User: The target is an N-acetyltransferase from Enterococcus avium: MAIDKEIDYMINEKLMYESLVNYYAKKLGISYRKSEVLKENEHVGFVCLNENDEAVGRLNGEINYISYSCHVEGLFVEPEARGAGTGRKLLLEFESIAQKKGCIMSFVETTTNSAPEFYEKLGYSLIGTIADYPIANETFYLYKKRLEEVN

The starting minibinder is: MRVYQIPSDPYDAVLFALDLAERQAEYLREAVEAGAPIEKIARRRKAMRESLDEADEILDEIERRS

Modelled complex:
């Protein structure tokens, strides 16, 4: 019974997204390939190693094959490796892989305690903020960056 | 510094973590043989344990899904 309800929700969610994609494809005169809408989102992980093969930074990301977009789920750099371009290297590698997989847009969600200037320097544009979210006295930031297409 | 994509295949991800643990074990051996400062030895020891713990976590997840 509970398993059946979860399967019904998943099928309904998939059909809902297909309907939205088909509607906007018609309205905008663009094409999304239906066979690729059925691909699962792909999670990718990256690690940055120093000269001693120690992990000094990590990035987790998601590639969405429905929207041809990617999303940074997490980025952390050890304090001793900050200021050496570690975060930039991780982010640029993720963007490169996402671009090769067809992504045209990259999104980042971050908070007041992150360094918003980091993303702005790497070409991200602020979409908006939400005060007191997800936690009181923090501000949620949503950034986007259009990835260049290779022709 | 170099960035690596962690393999998406779970067994390959285990091998990636084990390879790092093996490298750290060798660096630890070299540090001990050279009489390196205790802070350097502790750093190598910590890095080795973290890589092994990562391999263990992946193996545990594989086992739960099997």
């Amino acid at each position: 019974m509970a398993i059946d309800k979860e399967i019904d929700y998943m099928i309904n969610e998939k059909l809902m997204y297909e309907s939205l994609v088909n509607y906007y494809a018609k309205k905008l005169g663009i094409s999304y390939r239906k066979s690729e809408v059925l691909k699962e989102n792909e999670h990718v992980g990256f690690v940055c190693l120093n000269e001693n093969d120690e992990a000094v930074g990590r990035l987790n990301g998601e590639i969405n094959y429905i929207s041809y977009s990617c999303h940074v789920e997490g980025l952390f750099v050890e304090p001793e490796a900050r200021g050496a371009g570690t975060g930039r290297k991780l982010l640029l590698e993720f963007e490169s892989i996402a671009q090769k997989k067809g992504c045209i847009m990259s999104f980042v969600e971050t908070t007041t305690n992150s360094a918003p200037e980091f993303y702005e320097k790497l070409g991200y544009s602020l979409i908006g903020t939400i005060a007191d979210y997800p936690i009181a006295n923090e501000t949620f930031y949503l950034y986007k960056k259009r990835l260049e297409e290779v022709n | 510094m170099r960035v690596y994509q962690i393999p998406s295949d779970p067994y390959d991800a285990v091998l990636f973590a084990l390879d790092l643990a093996e490298r750290q074990a060798e660096y630890l051996r070299e540090a001990v043989e050279a009489g390196a400062p205790i802070e350097k030895i502790a750093r190598r020891r910590k890095a080795m344990r973290e890589s092994l713990d990562e391999a263990d976590e992946i193996l545990d997840e594989i086992e739960r899904r099997s």

Advisor: All structures and binding outcomes here come from prediction, and none from measurement.

User: For the first trial, rate M1F+E54L as positive, negative, or null for affinity.

Advisor: Negative, most likely. Phe1 keeps methionine's contacts and adds target Ala84, but Leu54, on the binder's second helix, gives up a salt bridge to target Arg58. Binder Glu57 takes over that bridge, while binder Glu50 ends up near the like-charged target Glu78. Either change could be responsible.

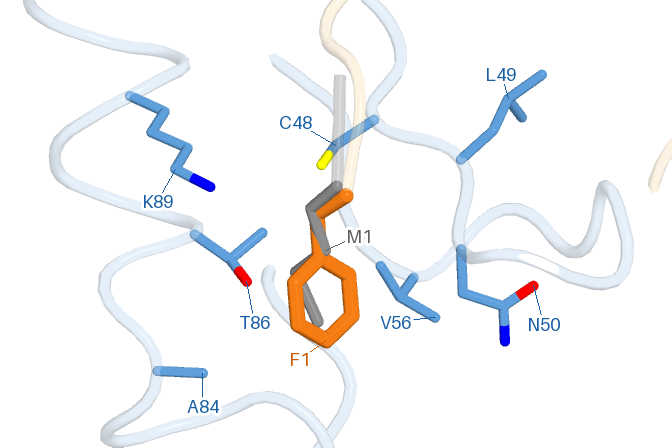
M1F near target Cys48, Asn50 and Val56, with the old side chain gray, the new one orange and target residues blue. These views use one predicted model apiece and draw its polar contacts as dashes; the description keeps to bonds found in a majority of the models.

User: Could Y4E+Y27H give the binder a tighter hold on the target?

Advisor: Yes, a tighter hold is predicted, and this becomes the running best. Glu4, on the binder's strand, preserves tyrosine's backbone hydrogen bond with target Val47 and its packing on Leu49. His27, on the first helix, still hydrogen-bonds to target Asp53 and also reaches Asn52's backbone. Binder Arg2 gains a salt bridge to Asp53. Better polar pairing around this target loop may explain the gain.

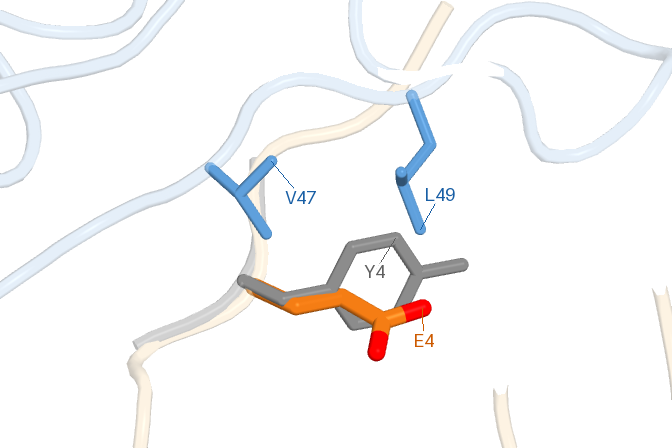
Y4E beside target Val47 and Leu49.

User: Describe the change in predicted affinity resulting from A31F+E57A.

Advisor: Predicted affinity falls. Neither position touches the target steadily, before or after, so any effect is probably indirect. Binder Gln24 gains a hydrogen bond to target Asn52 but stops packing on Asp53, and binder Arg44 no longer packs on Asn52.

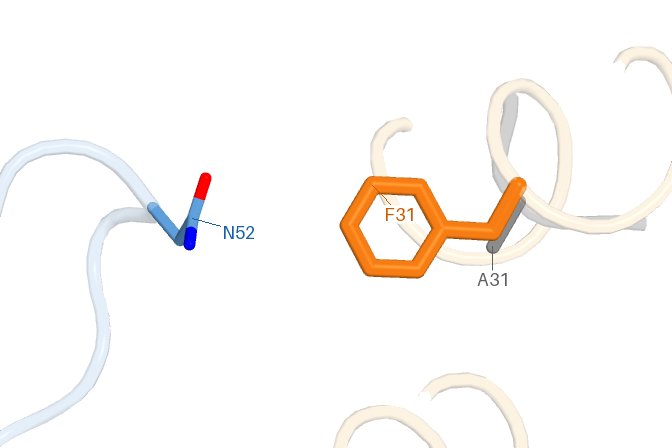
A31F with target Asn52.

User: Is L15P+E26K+A31F+R44Q positive, negative, or null?

Advisor: Positive, most likely, and all four changes carry forward. Gln44 trades arginine's salt bridge with target Glu54 for a hydrogen bond to the backbone of Asn52. This time Phe31 rests against Asn52, perhaps because the shorter glutamine leaves room. Positions 15 and 26 make no lasting target contact, and no single change can take the credit.

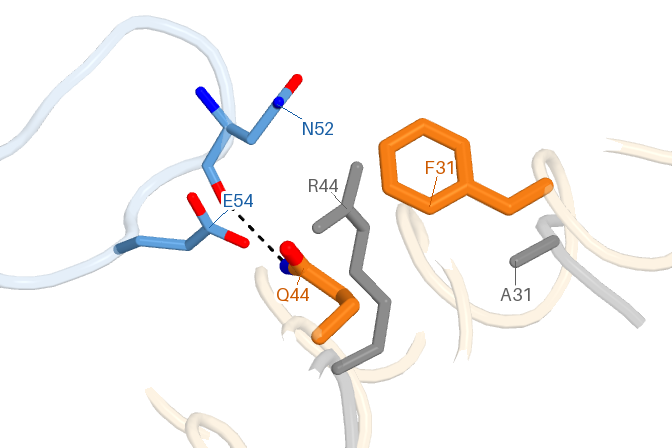
R44Q and A31F by target Asn52 and Glu54.

User: Could I6W+Q24Y tighten the hold?

Advisor: No, the predicted hold is far looser. Ile6, just past the binder's strand, lies against target Gly45, Phe46 and Val47; tryptophan keeps only Gly45. Binder Phe16 and Leu20 also lose target Val47 and Leu49. Tyr24 retains glutamine's contacts, so I suspect the bulky indole pries the hydrophobic surfaces apart.

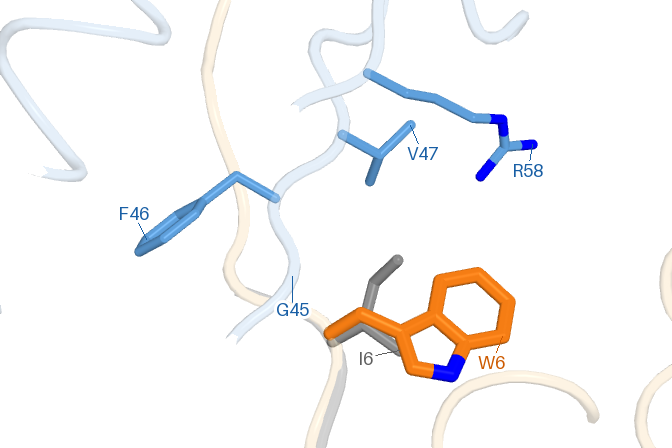
I6W with target Gly45, Phe46 and Val47.

User: What does E4D+Q24L do to predicted affinity?

Advisor: It falls. Asp4 keeps the backbone pairing but seems too short to pack on target Leu49. Leu24 still touches target Asp53, yet its side chain cannot replace glutamine's hydrogen bond to that backbone. Binder Phe31 also leaves Asn52.

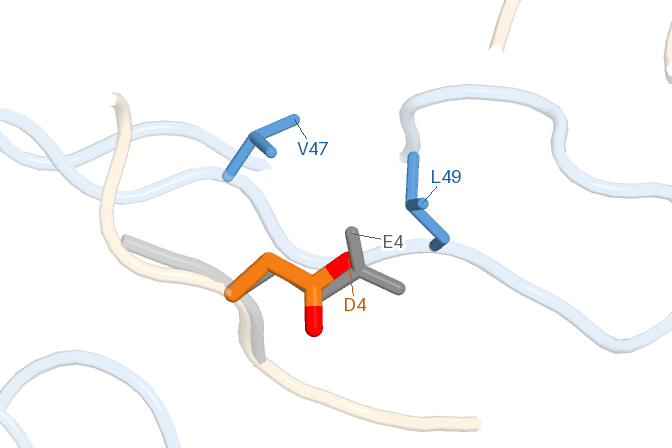
E4D near target Val47 and Leu49.

User: Rate R2E+L20S for affinity.

Advisor: Strongly negative, most likely. Glu2 still pairs with the backbone of target Leu49, but the charge reversal removes the salt bridge to Asp53. The small, polar Ser20 loses leucine's contact with Leu49, as does binder Glu4. Both charge pairing and hydrophobic cover appear to suffer.

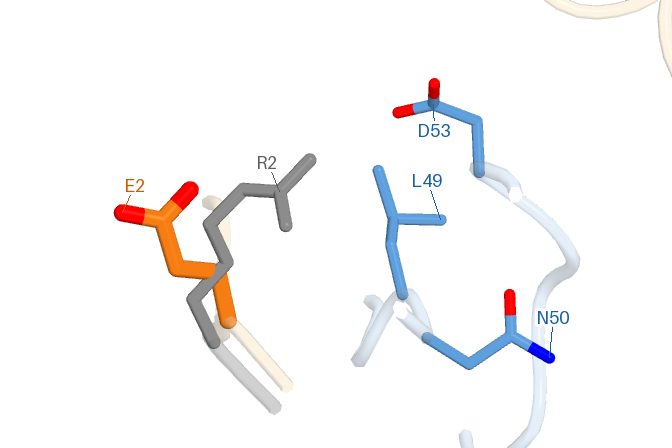
R2E with target Leu49, Asn50 and Asp53.

User: Could M48H+E57A strengthen the hold?

Advisor: No, the predicted hold stays similar, and the running best stands. Both positions lie on the binder's second helix, and neither the old nor the new side chains engage the target consistently.

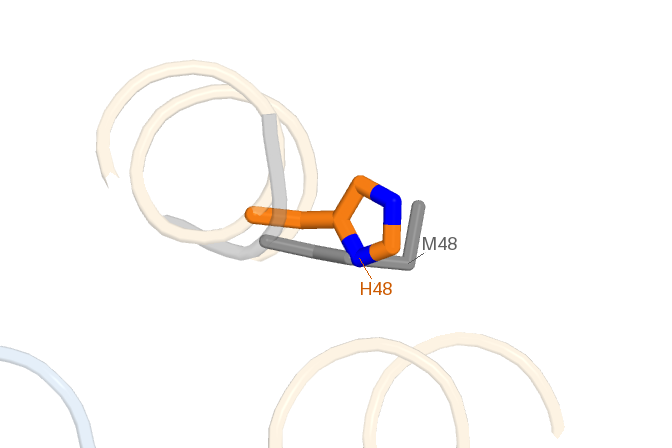
M48H, with no target residue close enough to draw.

User: Describe how predicted affinity responds to E4W+Q5W+F31Q+A47W.

Advisor: It falls sharply. Trp4 keeps the strand pairing, Trp5 extends from target Phe46 to Val44, Ile97 and Lys101, and Trp47 spreads over target Glu54, Ala55 and Glu78. However, Gln31 only grazes Asn52, and binder Arg2 loses its bridge to Asp53. The added bulk evidently does not compensate, though the cause is not isolated.

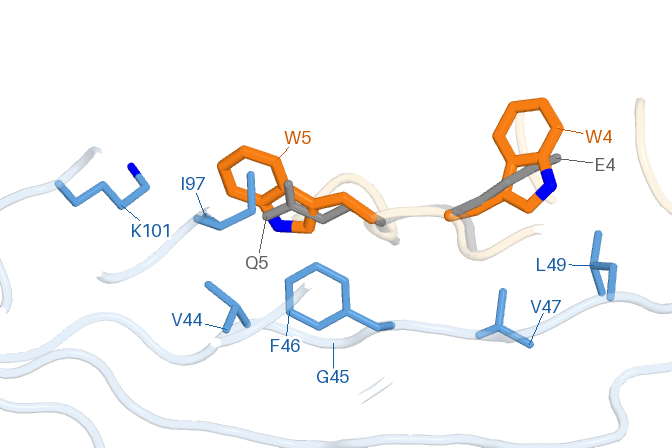
Q5W and E4W near target Val44, Phe46, Leu49 and Ile97.

User: How would you rate I6T+L20F?

Advisor: Strongly negative, most likely. The complex cannot be modelled reliably, so the new contacts are unknown. Threonine adds polarity where Ile6 meets target Phe46 and Val47, and phenylalanine adds bulk where Leu20 meets Leu49. Either could spoil the fit.

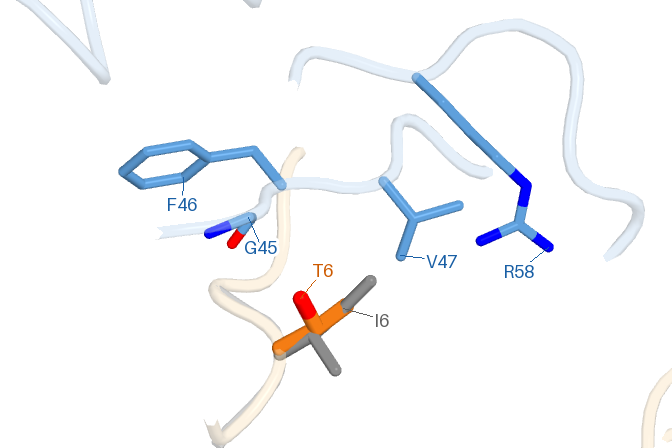
I6T with target Gly45, Phe46 and Val47.

User: Could F16H+Q44R give a tighter hold?

Advisor: No, a much looser one is expected. The more polar His16 scarcely reaches target Val47, which phenylalanine covers. Arg44 recovers the salt bridge with target Glu54 but loses the hydrogen bond to Asn52, and binder Phe31 leaves Asn52, consistent with arginine crowding it.

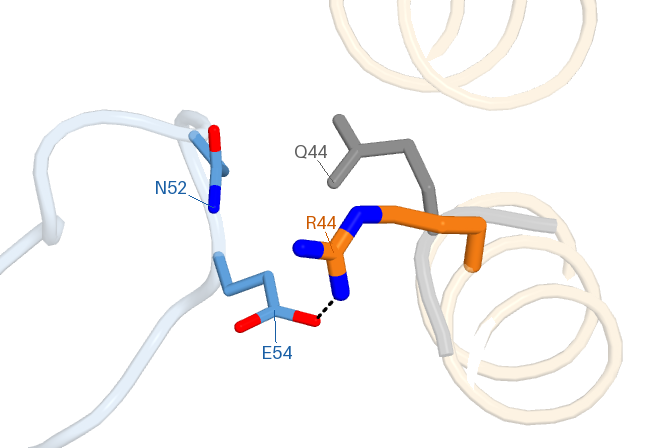
Q44R beside target Asn52 and Glu54.

User: Describe the effect of A17F+Q24N on predicted affinity.

Advisor: Predicted affinity rises, making this the running best. Both changes are on the first helix. Phe17 brushes target Val47 and Arg58, which alanine does not reach, and the shorter Asn24 keeps the hydrogen bond to Asp53's backbone. Binder Ile6 now also meets Arg58, Leu20 meets Asp53, and His27 bonds to Asn52's backbone. The pair may let these neighbors settle closer.

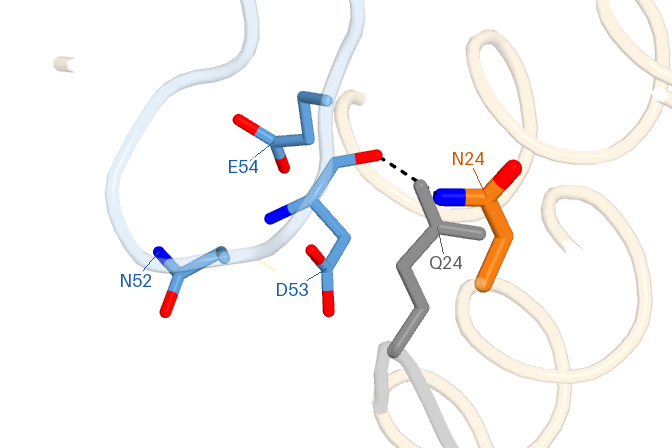
Q24N with target Asn52, Asp53 and Glu54.

User: Rate N24R+E54Q as positive, negative, or null.

Advisor: Negative, most likely. Arg24 keeps the backbone hydrogen bond and packs on target Asp53, but forms no salt bridge. The neutral Gln54 loses target Arg58, and binder Ile6 slips off Arg58 and Phe46. As with E54L, removing this acid accompanies a setback, though neither trial isolates it.

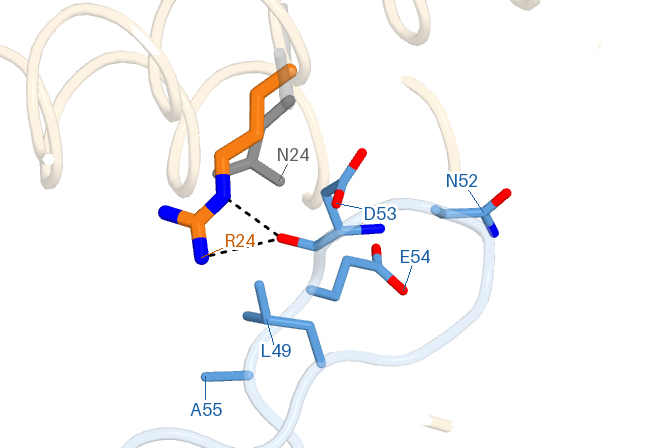
N24R near target Asn52, Asp53 and Glu54.

User: Could R2K+Q5F+S8D+F17A tighten the hold?

Advisor: No, it is predicted to loosen greatly. Lys2 keeps the bridge to target Asp53 but lacks arginine's hydrogen bond to Asn50's backbone. Phe5 adds target Val44, and Asp8 turns serine's glancing contact with Glu42 and His43 into packing and a hydrogen bond. Ala17 loses the target, while binder Ile6 loses Phe46 and Arg58, suggesting that Phe17 supports the central packing.

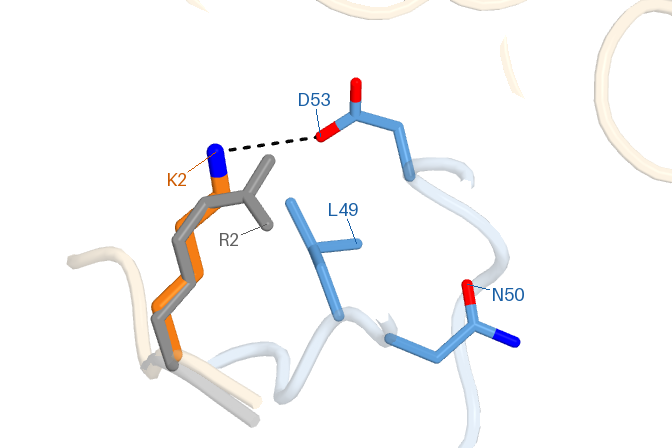
R2K with target Leu49, Asn50 and Asp53.

User: What happens to predicted affinity with Q44R+R65V?

Advisor: It drops steeply. Arg44 still bonds to target Asn52 but loses the hydrogen bond with Glu54. Binder His27 comes away from Asn52, and Ile6 from Val47. Position 65 has no steady target contact with either residue, so arginine crowding the loop is again a plausible cause.

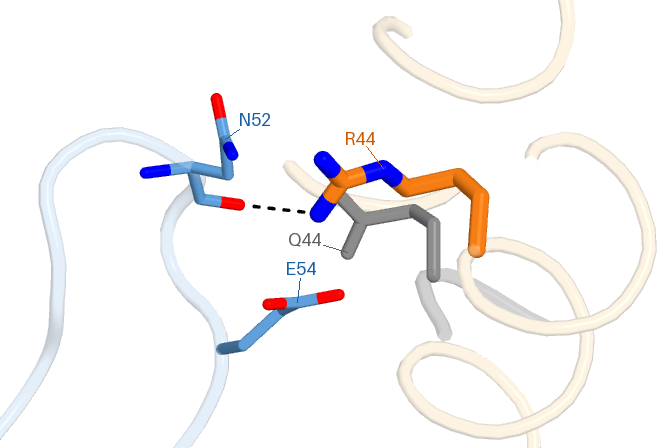
Q44R by target Asn52 and Glu54.

User: Rate I6D+P37D for affinity.

Advisor: Strongly negative, most likely. Asp6 gains a salt bridge to target Arg58 and a hydrogen bond to Phe46's backbone, but gives up isoleucine's packing on Phe46 and Val47. Binder Phe16 loses Val47 too. Position 37, in a loop, stays off the target. A charge seems a poor substitute for hydrophobic fit here.

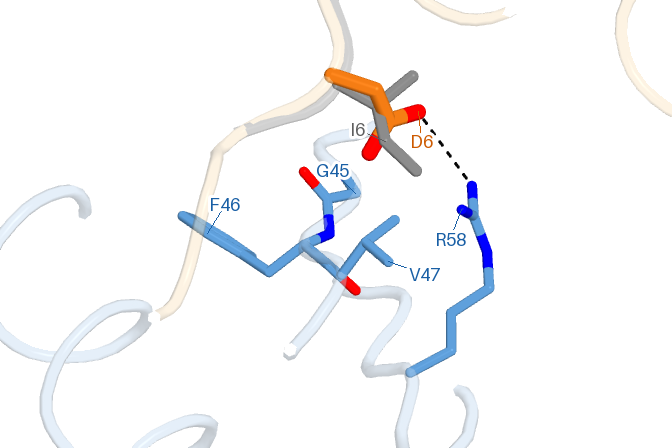
I6D with target Phe46, Val47 and Arg58.

User: Could R2K+Q5F+I6E+F17A give a tighter hold?

Advisor: No, the prediction is for a far looser hold, with no dependable pose to read contacts from. Three of these changes already appear in a poor design, and Glu6 adds a charge where isoleucine lies against target Phe46 and Val47.

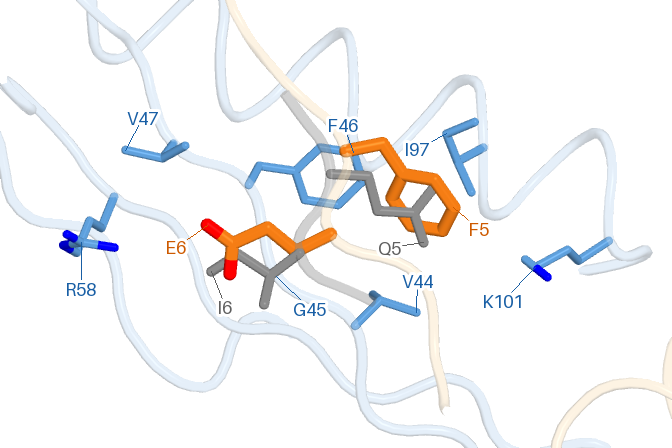
I6E and Q5F near target Val44, Phe46, Val47 and Arg58.

User: Describe the change in predicted affinity from V3A+I6G+H27N+A47K.

Advisor: It falls a long way, and the binder's placement becomes uncertain. Val3 normally nestles between the target's strand and helix, and trimming both it and Ile6 probably removes key anchors. Asn27 and Lys47 alter positions facing target Asp53 and Glu54, but their effects cannot be separated.

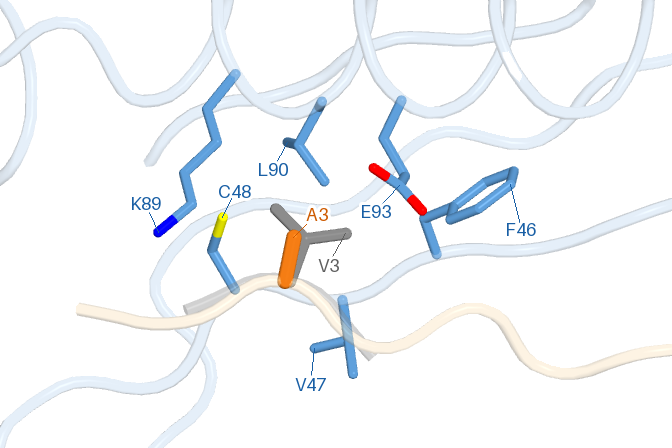
V3A among target Phe46, Cys48, Lys89, Leu90 and Glu93.

User: Is R2K+I6D+Q44M+K46E positive, negative, or null?

Advisor: Strongly negative, most likely, again without a trustworthy pose. Asp6 puts charge at the hydrophobic patch, Lys2 may lose the bond to target Asn50, and Met44 lacks glutamine's hydrogen-bonding amide. Glu46 replaces a lysine that pairs with target Glu78, inviting repulsion.

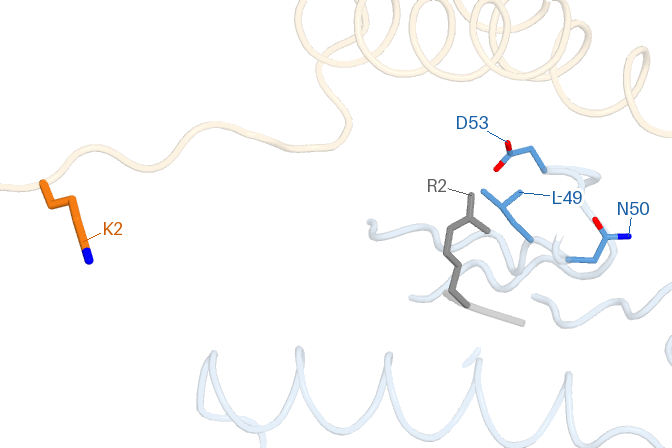
R2K near target Leu49, Asn50 and Asp53, with the variant laid onto the earlier design's pose.

User: Which design comes out best overall?

Advisor: The one carrying Y4E+L15P+A17F+Q24N+E26K+Y27H+A31F+R44Q, which has a confidently modelled interface and is predicted to bind far better than the start: MRVEQIPSDPYDAVPFFLDLAERNAKHLREFVEAGAPIEKIARQRKAMRESLDEADEILDEIERRS

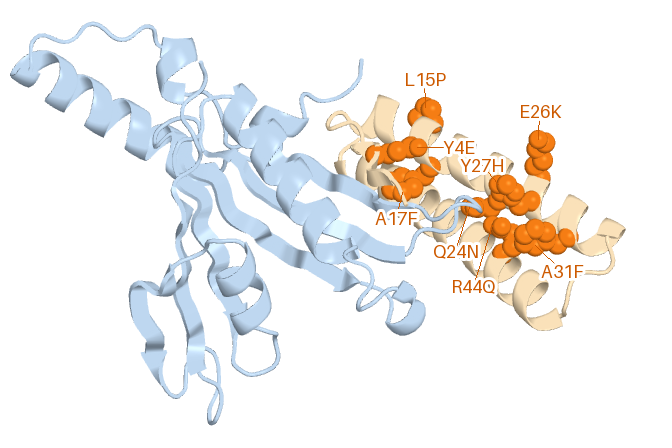
The final complex, with the target pale blue, the binder pale orange and side chains that differ from the start as orange spheres.

User: What does this target want from a binder?

Advisor: The predictions favor backbone pairing of binder residues 2, 4 and 6 with target Leu49, Val47 and Gly45, backed by well-fitted hydrophobic side chains. Binder Val3 sits against target Phe46, Cys48 and Leu90, Ile6 and Phe16 cover Val47 with Phe17 nearby, and Leu20 and the stem of Glu4 cover Leu49.

At the target's loop from Asn52 to Glu54, they favor binder Arg2 and Arg23 opposite Asp53, modestly sized hydrogen bonders at Asn24, His27 and Gln44, and Phe31 against Asn52. Binder Glu54 and Lys46 complement target Arg58 and Glu78.

They argue against bulky, tiny or polar replacements for Ile6, weakening the hydrophobic cover at 16 and 20, an acid at 2, arginine at 44, and adding large aromatics merely for more contact. Since every trial combines changes, these preferences remain inferences.